Researcher: The target is an aminoacyl-tRNA synthetase from Burkholderiales, possibly a single domain of it: MRMNDQEYFRSCIAKERHLAQLLGHQHIEECYESAGTLWDNAQALPQWTRDWGACGSLMTRFGITVVYGKESGQPETSFATMGSTVVHFADHPNRDRAVMFGIVREVVFLLEHGKAAKAAPETSSGLS

The starting minibinder is: MSIEEVRRDMREILLDLRRRGAMTPDQARVFERFERGELPEPRIRHVYEVLAEEYGALLEAEQ

Here is the predicted structure of the unmutated complex.
């Protein structure tokens, strides 16, 4: 992992904020950065990159499959893929955090592309 | 713990951190909001849990 722990922590919070925005939360606030909790008003938002329970719910909702791989010259698995997303375990504090981060990244990707599909031209009333 | 006990203990911790010169900028920001009454009860409880753990670690490190 090349980021220091604080930079990694902040990057996870940033990704969680991005996902929350895509899920429709419009008033996201953080009031104590060390706590790392995002709030929509009085409701604490799930910590998708840090809590397997929350992350697991994303996996089932979006049908995320994780496939583990090994790079040339390594005796153990070193990365994971989730659809279009690839995460390398060496870039994260541990495998669990790497996989959860990757799952969140893939869900963000799916939501962004789903929005693009919905934003397709609506002036063509005959098209589906 | 009642919310009144949490508020009292949280305030005491923050005041002690300031007296020790150990208050971080983040802690100073949350203290300001806390004193202004800008934090709803669920946020106060959550901040307190994290803050109390950090404070305990600080006290152990100074021994």
């Amino acid at each position: 992992m090349r980021m220091n722990d604080q930079e990694y922590f902040r990057s996870c919070i940033a990704k969680e904020r991005h996902l929350a925005q895509l899920l429709g939360h419009q008033h996201i606030e953080e009031c104590y950065e060390s706590a790392g909790t995002l709030w929509d008003n009085a409701q604490a938002l799930p910590q998708w990159t840090r809590d397997w329970g929350a992350c697991g719910s994303l996996m089932t909702r979006f049908g995320i499959t994780v496939v583990y791989g090994k790079e040339s010259g390594q005796p153990e698995t070193s990365f994971a893929t989730m659809g279009s997303t690839v995460v390398h375990f060496a870039d994260h504090p541990n495998r669990d955090r790497a996989v959860m981060f990757g799952i969140v990244r893939e869900v963000v990707f799916l939501l962004e592309h789903g929005k693009a599909a919905k934003a397709a031209p609506e002036t063509s009333s005959g098209l589906s | 713990m009642s919310i009144e006990e949490v508020r009292r203990d949280m305030r005491e911790i923050l005041l002690d951190l300031r007296r020790r010169g150990a208050m971080t900028p983040d802690q100073a920001r949350v203290f300001e909001r806390f004193e202004r009454g800008e934090l709803p009860e669920p946020r106060i409880r959550h901040v307190y849990e994290v803050l109390a753990e950090e404070y305990g670690a600080l006290l152990e490190a100074e021994q």

Modeller: All the structures and outcomes here are computed predictions, and none has been tested by experiment.

Researcher: The first variant is D26→R + R43→P, in the binder's second and third helices. How does it fare?

Modeller: The starting design has no reliable placement on the target, so neither old residue has contacts I can name. The variant ranks lower, and its placement is also uncertain. Proline restricts the backbone and arginine reverses the charge at 26, but their effects cannot be separated here.

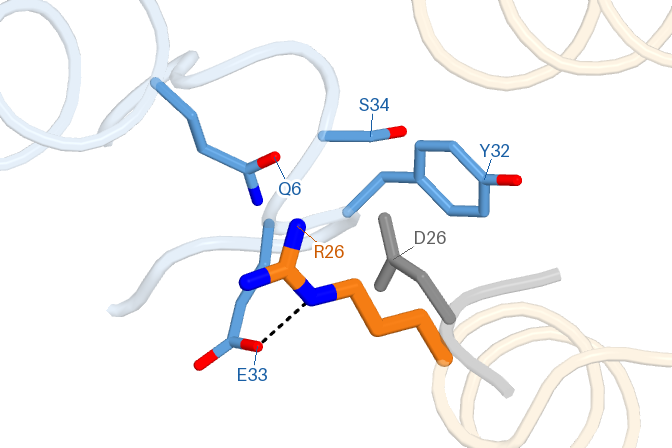
D26→R is shown with target Q6, Y32, E33 and S34, with the old side chain in gray, the new one in orange and target residues in blue. Here and below, any dashes link polar atoms that lie close in one sampled model; the discussion ignores those that don't recur across predictions.

Researcher: What about P42→F, at the beginning of the binder's third helix?

Modeller: It scores below the starting design. Phenylalanine offers a broad aromatic surface, yet no convincing pose emerges. Proline often suits the first turn of a helix, so losing it may carry a cost.

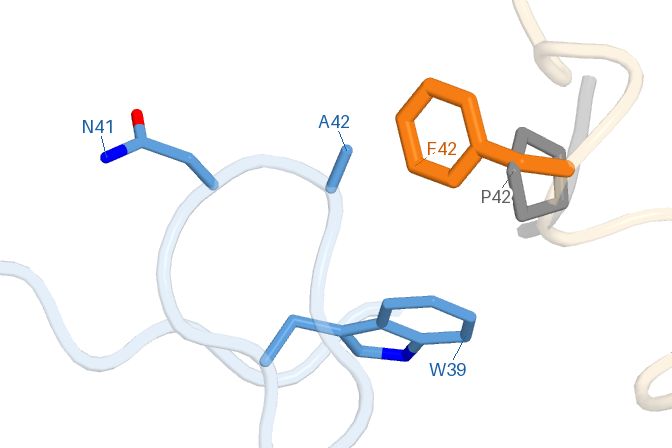
Binder substitution P42→F appears with target W39, N41 and A42.

Researcher: And Q27→F + R29→N, both in the binder's second helix?

Modeller: That pair is inferior by the score. It trades an amide for an aromatic ring and removes a positive charge, but with the binder's position unresolved, no contact explains the drop.

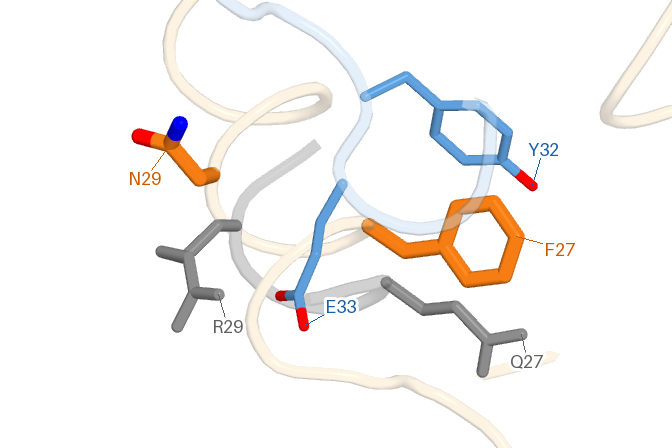
Q27→F + R29→N is drawn alongside target Y32 and E33.

Researcher: What does E54→S do in the third helix?

Modeller: It ranks about level with the starting design, which remains the current lead. A long acidic side chain becomes a short hydroxyl-bearing one, and the docking stays uncertain.

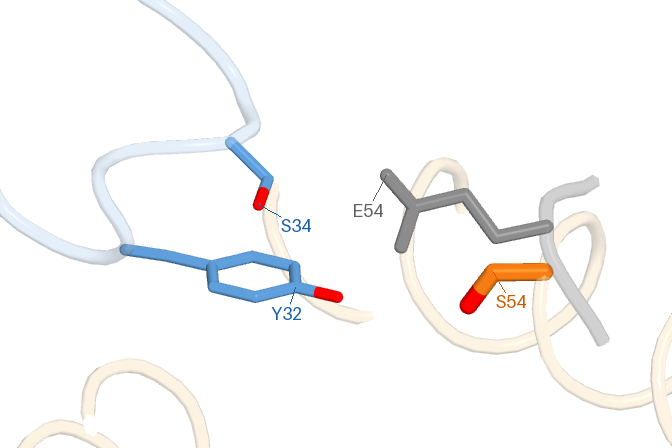
This view shows E54→S with target Y32 and S34.

Researcher: Suppose the phenylalanine at 27 comes with histidine, as Q27→F + R29→H?

Modeller: The variant is predicted to bind worse, again without a trustworthy pose. Both pairs containing F27 also remove binder R29, so I cannot blame the phenylalanine alone.

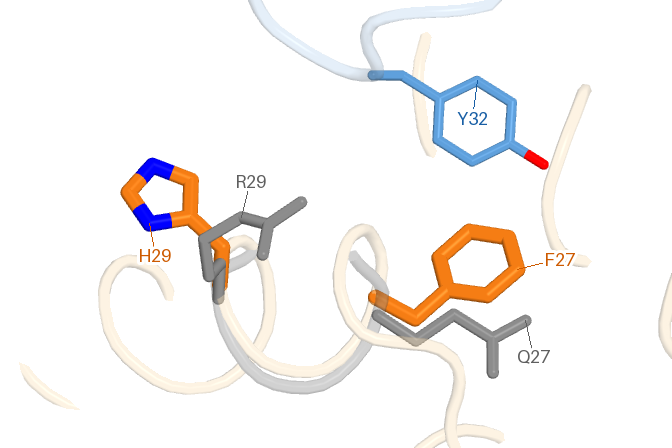
Q27→F + R29→H is shown with target Y32, the old binder superimposed on the new pose.

Researcher: How about L39→F, in the loop between the binder's second and third helices?

Modeller: The score is essentially unchanged, and the substitution is not kept. Both side chains are hydrophobic, and the larger one does not settle where the binder sits.

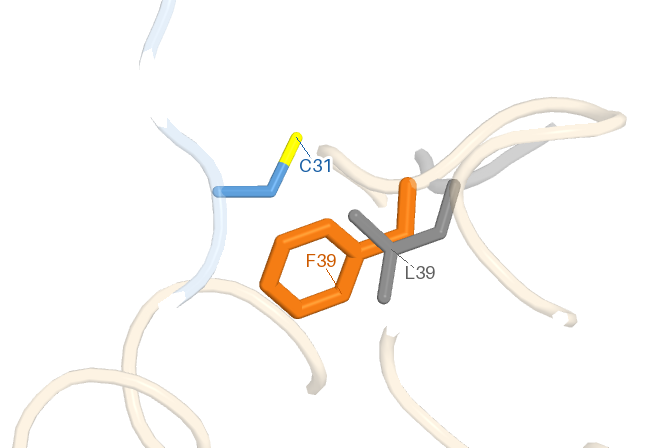
Binder L39→F is pictured with target C31.

Researcher: Next is D26→E + P42→W, a longer acid in the second helix and a bulky ring in the third.

Modeller: The modelled interaction gets weaker, and the placement remains doubtful. The change at 26 is chemically the milder one, but that is not enough to assign the loss to tryptophan.

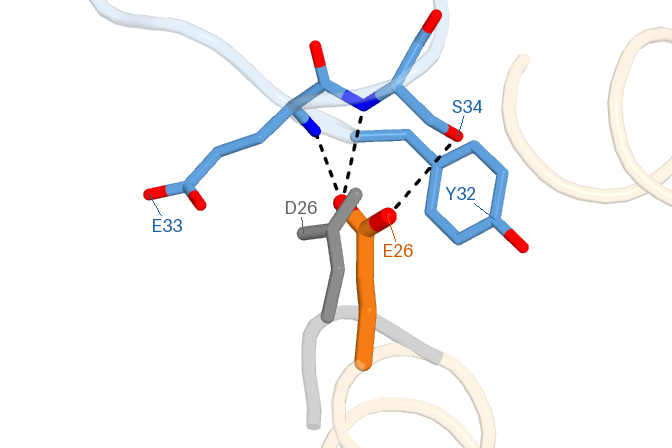
D26→E is displayed with target Y32, E33 and S34.

Researcher: What happens with R43→E + V50→L, both in the third helix?

Modeller: It ranks below the current lead. One substitution reverses a charge and the other enlarges a hydrophobic side chain. There is no dependable interface from which to read a cause.

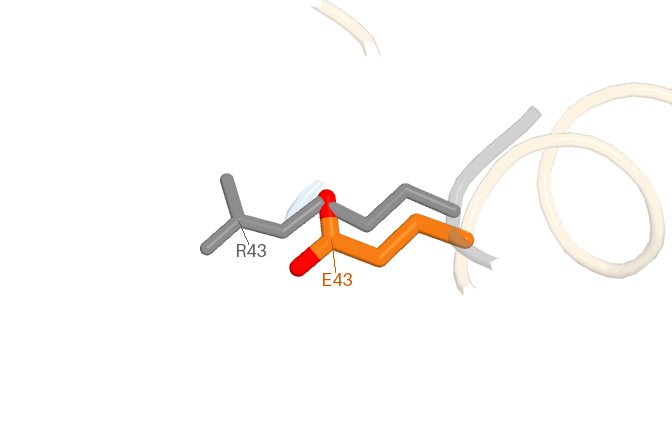
R43→E is shown with the old binder overlaid on the new pose and no target residue near enough to draw.

Researcher: And Q27→V + L51→Y, spanning the second and third helices?

Modeller: This one scores below the current lead too, with no clear docking position. Valine branches close to the backbone and generally suits helices less well than glutamine, though the tyrosine could equally be responsible.

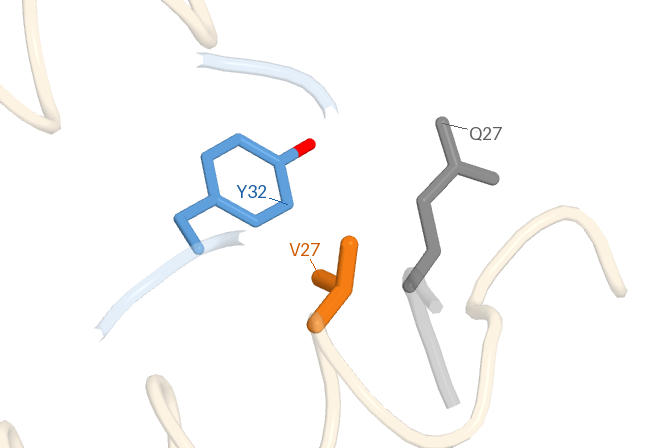
Q27→V appears with target Y32.

Researcher: What does P42→W do by itself?

Modeller: It is predicted to bind worse and leaves the pose undetermined. Phenylalanine and tryptophan have now each lost ground alone, which suggests that binder position 42 prefers compact, rigid proline to a large aromatic group.

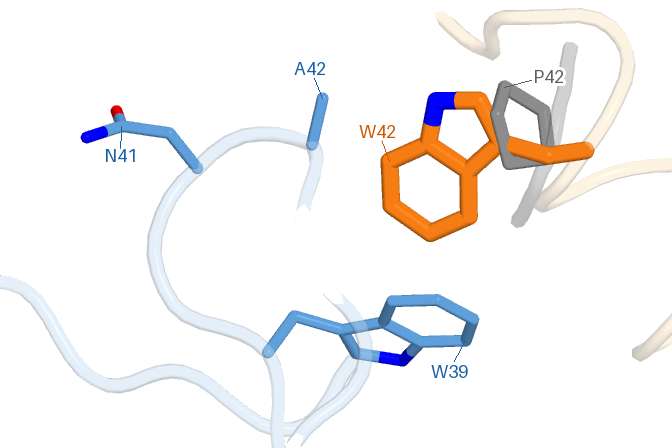
P42→W is drawn with target W39, N41 and A42.

Researcher: How does R29→P + V47→E compare, in the second and third helices?

Modeller: It is inferior by the score, and still not reliably placed. Proline within a helix removes a backbone hydrogen bond, while glutamate puts charge at a formerly hydrophobic position. Either could hurt.

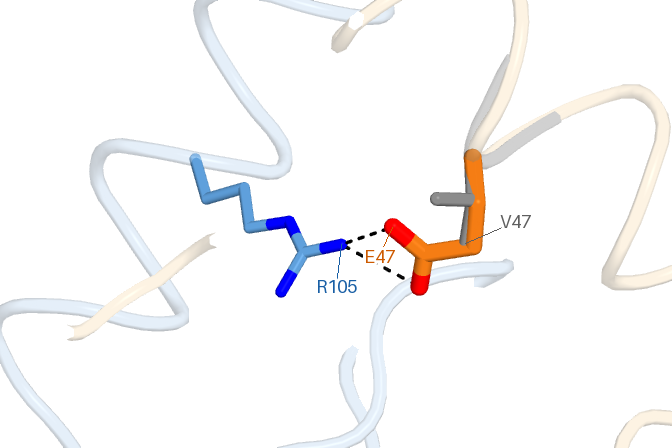
V47→E is shown with target R105, the old binder aligned onto the new pose.

Researcher: What about R43→M alone, early in the third helix?

Modeller: Binder R43 has no assignable partners in the starting design. This variant ranks far higher and becomes the current lead. There is now a well-defined pose, with M43 lying against target E29, C31 and W39. Methionine is flexible and nonpolar, so it plausibly molds itself to the cysteine and the tryptophan ring in a way that charged arginine does not. The earlier proline and glutamate at this position lack that long nonpolar chain too, although each came with a second substitution.

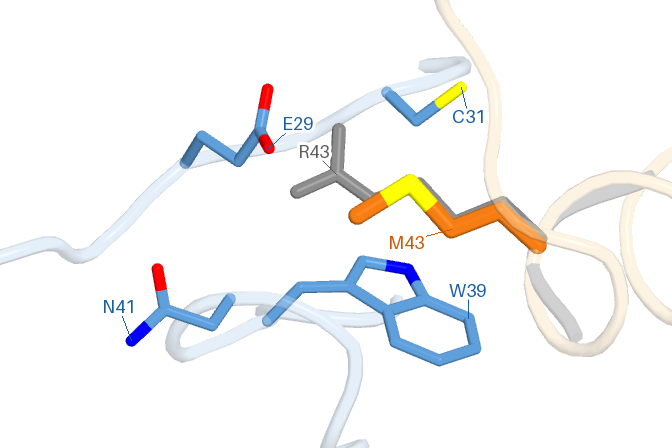
R43→M is pictured with target E29, C31, W39 and N41.

Researcher: With M43 carried forward, what comes of D26→L + L51→R?

Modeller: In the current lead, binder D26 rests against target Y32 and E33 and hydrogen-bonds to the E33 backbone, while binder L51 only grazes Y32. The variant scores far below the lead, and the defined pose is lost. Leucine's side chain cannot form that hydrogen bond, and arginine introduces charge at a hydrophobic position on the edge of the interface. Either or both may account for the loss.

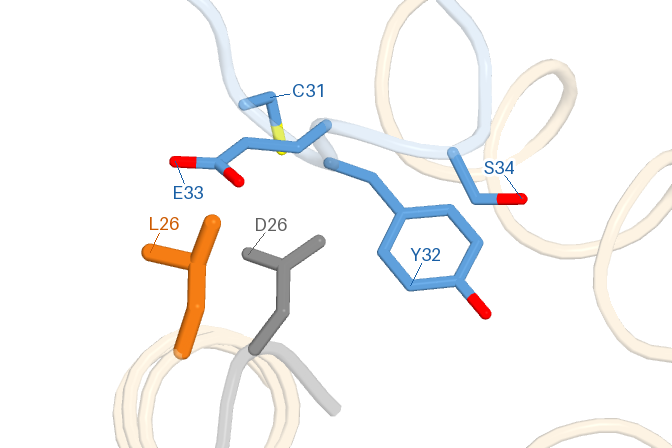
D26→L is shown with target C31, Y32, E33 and S34, the variant superimposed on the earlier design's pose.

Researcher: And D26→Q on its own?

Modeller: Besides making that backbone hydrogen bond, binder D26 holds its negative charge close to that of target E33. The variant comes out about even, so D26 stays. Glutamine removes the like-charge pairing, touches target Y32, E33 and S34, and hydrogen-bonds to the E33 and S34 backbones and the S34 side chain. Meanwhile, binder V30 loses contact with target C31. These changes may offset each other; extra hydrogen bonds do not automatically improve a design.

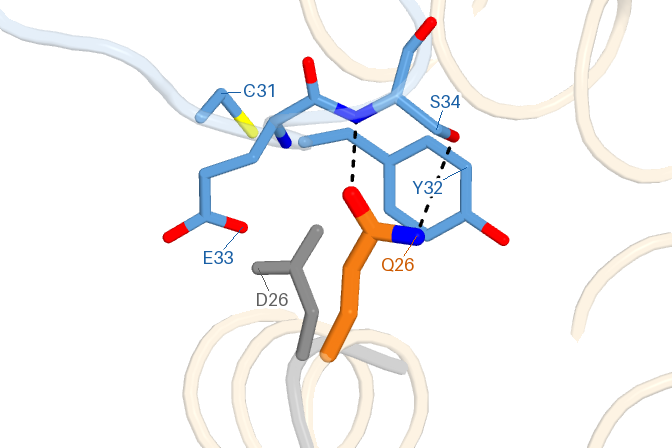
D26→Q appears with target C31, Y32, E33 and S34.

Researcher: What about R7→K + H46→D, in the first and third helices?

Modeller: Binder R7 has no consistent contact with the target. Binder H46 hydrogen-bonds to target T37 and sits against T37 and W39. The modelled interaction gets much stronger, and both substitutions join the current lead.

K7 likewise has no lasting partner, and D46 makes the same kinds of contact as the histidine. Elsewhere, binder V50 gains contact with target S34, while binder V30 loses target C31 and binder M43 loses target E29. The smaller aspartate may let the third helix seat differently while keeping its bond to the threonine. The contacts do not clearly explain so large a gain, however, and neither substitution is tested alone.

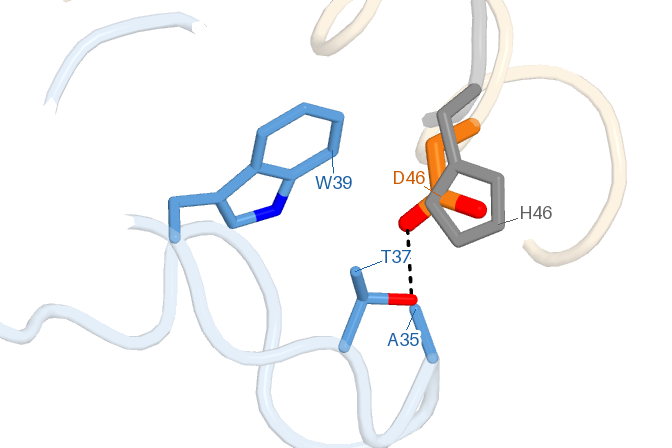
H46→D is drawn with target A35, T37 and W39.

Researcher: How does E54→L fare, farther along the third helix?

Modeller: Binder E54 hydrogen-bonds to target Y32 and S34 and leans against the tyrosine. The variant ranks lower than the current lead. Leucine only brushes those two residues. A carboxylate can accept hydrogen bonds from hydroxyl groups and a hydrocarbon cannot, so the missing bonds are the likely cost.

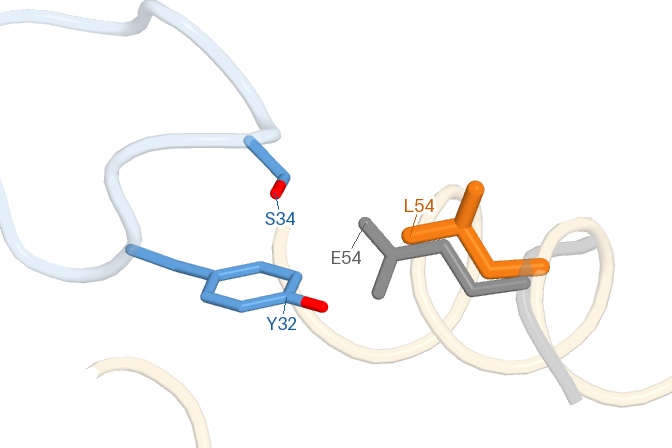
E54→L is displayed with target Y32 and S34.

Researcher: And G56→A, in the same helix?

Modeller: Binder G56 makes no persistent contact with the target. Predicted binding is about the same, so glycine is retained. Alanine does not engage the target either. It usually stabilizes a helix relative to glycine, but no benefit shows here.

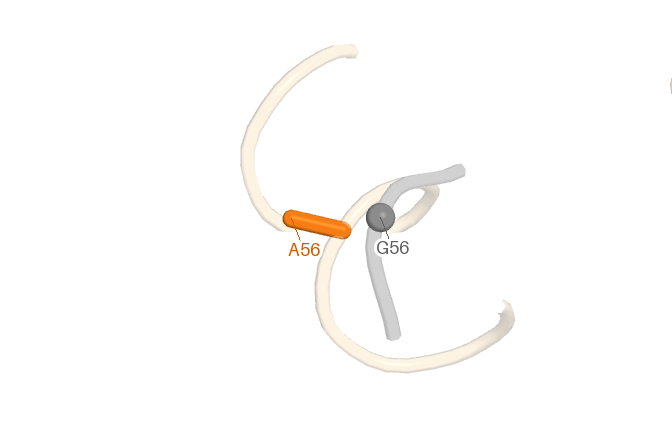
G56→A is shown with no target residue close enough to include.

Researcher: What happens with M43→I + D46→H?

Modeller: Binder M43 nestles against target C31 and W39, and binder D46 touches T37 and W39, with a hydrogen bond to T37. The variant is far inferior by the score. I43 reaches target C31, T37, W39 and A44, but H46 keeps only a contact with T37, without the hydrogen bond, and binder P42 comes away from target W39. Branched isoleucine may shift how this end of the helix sits, or restoring histidine may undo the earlier gain. The pair does not tell us which.

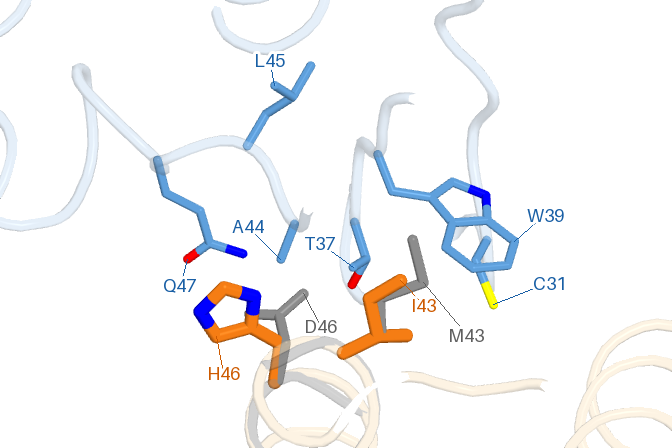
M43→I + D46→H is shown with target C31, T37, W39, A44, L45 and Q47, the old binder overlaid on the new pose.

Researcher: What about E54→M, replacing the glutamate that hydrogen-bonds to target Y32 and S34?

Modeller: It is predicted to bind worse and is not kept. Methionine makes only glancing contact with both residues, much as leucine does, which suggests that length and flexibility cannot replace the polar bonds. The earlier E54→S makes little difference, but serine is still polar, and that comparison involves a design with no settled interface to lose.

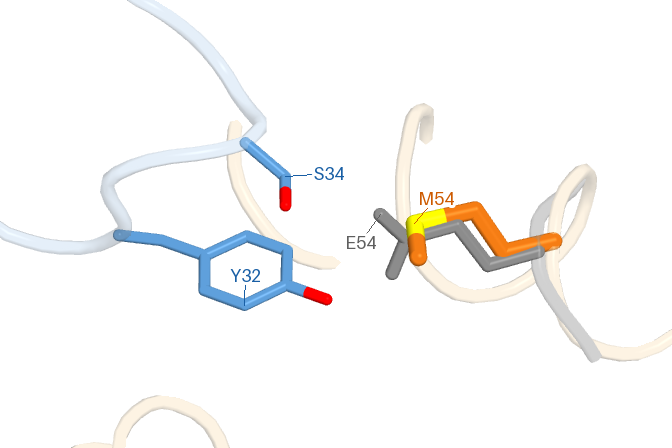
E54→M is pictured with target Y32 and S34.

Researcher: Which design is best overall?

Modeller: The one carrying R7→K + R43→M + H46→D, which ranks far above the starting design and has a confidently predicted interface. Its sequence is: MSIEEVKRDMREILLDLRRRGAMTPDQARVFERFERGELPEPMIRDVYEVLAEEYGALLEAEQ

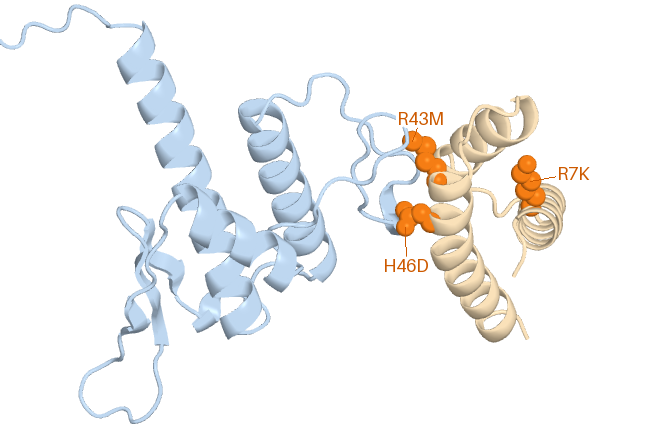
The whole final complex is shown with the target in pale blue, the binder in pale orange and the side chains that differ from the start as orange spheres.

Researcher: So what does this target want from a binder?

Modeller: The predictions favor a binder that covers the target's stretch from E29 to A42 with two nonpolar patches bordered by hydrogen bonds. One patch centers on target C31 and W39. Binder M43 touches both, and a flexible hydrophobic side chain there is the best-supported preference, since it brings a large gain alone. Around it, binder L39 meets target C31, binder P40 meets target A42, and binder P42 meets target W39. At binder position 46, the favored design has a small polar aspartate bonded to target T37, though its gain cannot be separated from that of K7.

The other patch surrounds target Y32. The binder's small hydrophobic V30, V47 and V50 lie against it, with V50 also reaching target S34 and A35. Polar binder residues line the edge: Q27 hydrogen-bonds to target Y32, E54 to Y32 and S34, and D26 to the E33 backbone, a role that glutamine fills about equally well. Binder R33 adds a salt bridge to target E29, although no variant tests it.

The predictions argue against nonpolar replacements at binder position 54 and, at least in the starting design, large aromatics at 42. They strongly disfavor D26→L + L51→R and M43→I + D46→H as pairs. Overall, they favor keeping methionine against target C31 and W39 while preserving hydrogen-bonding partners for target Y32, S34, T37 and the E33 backbone.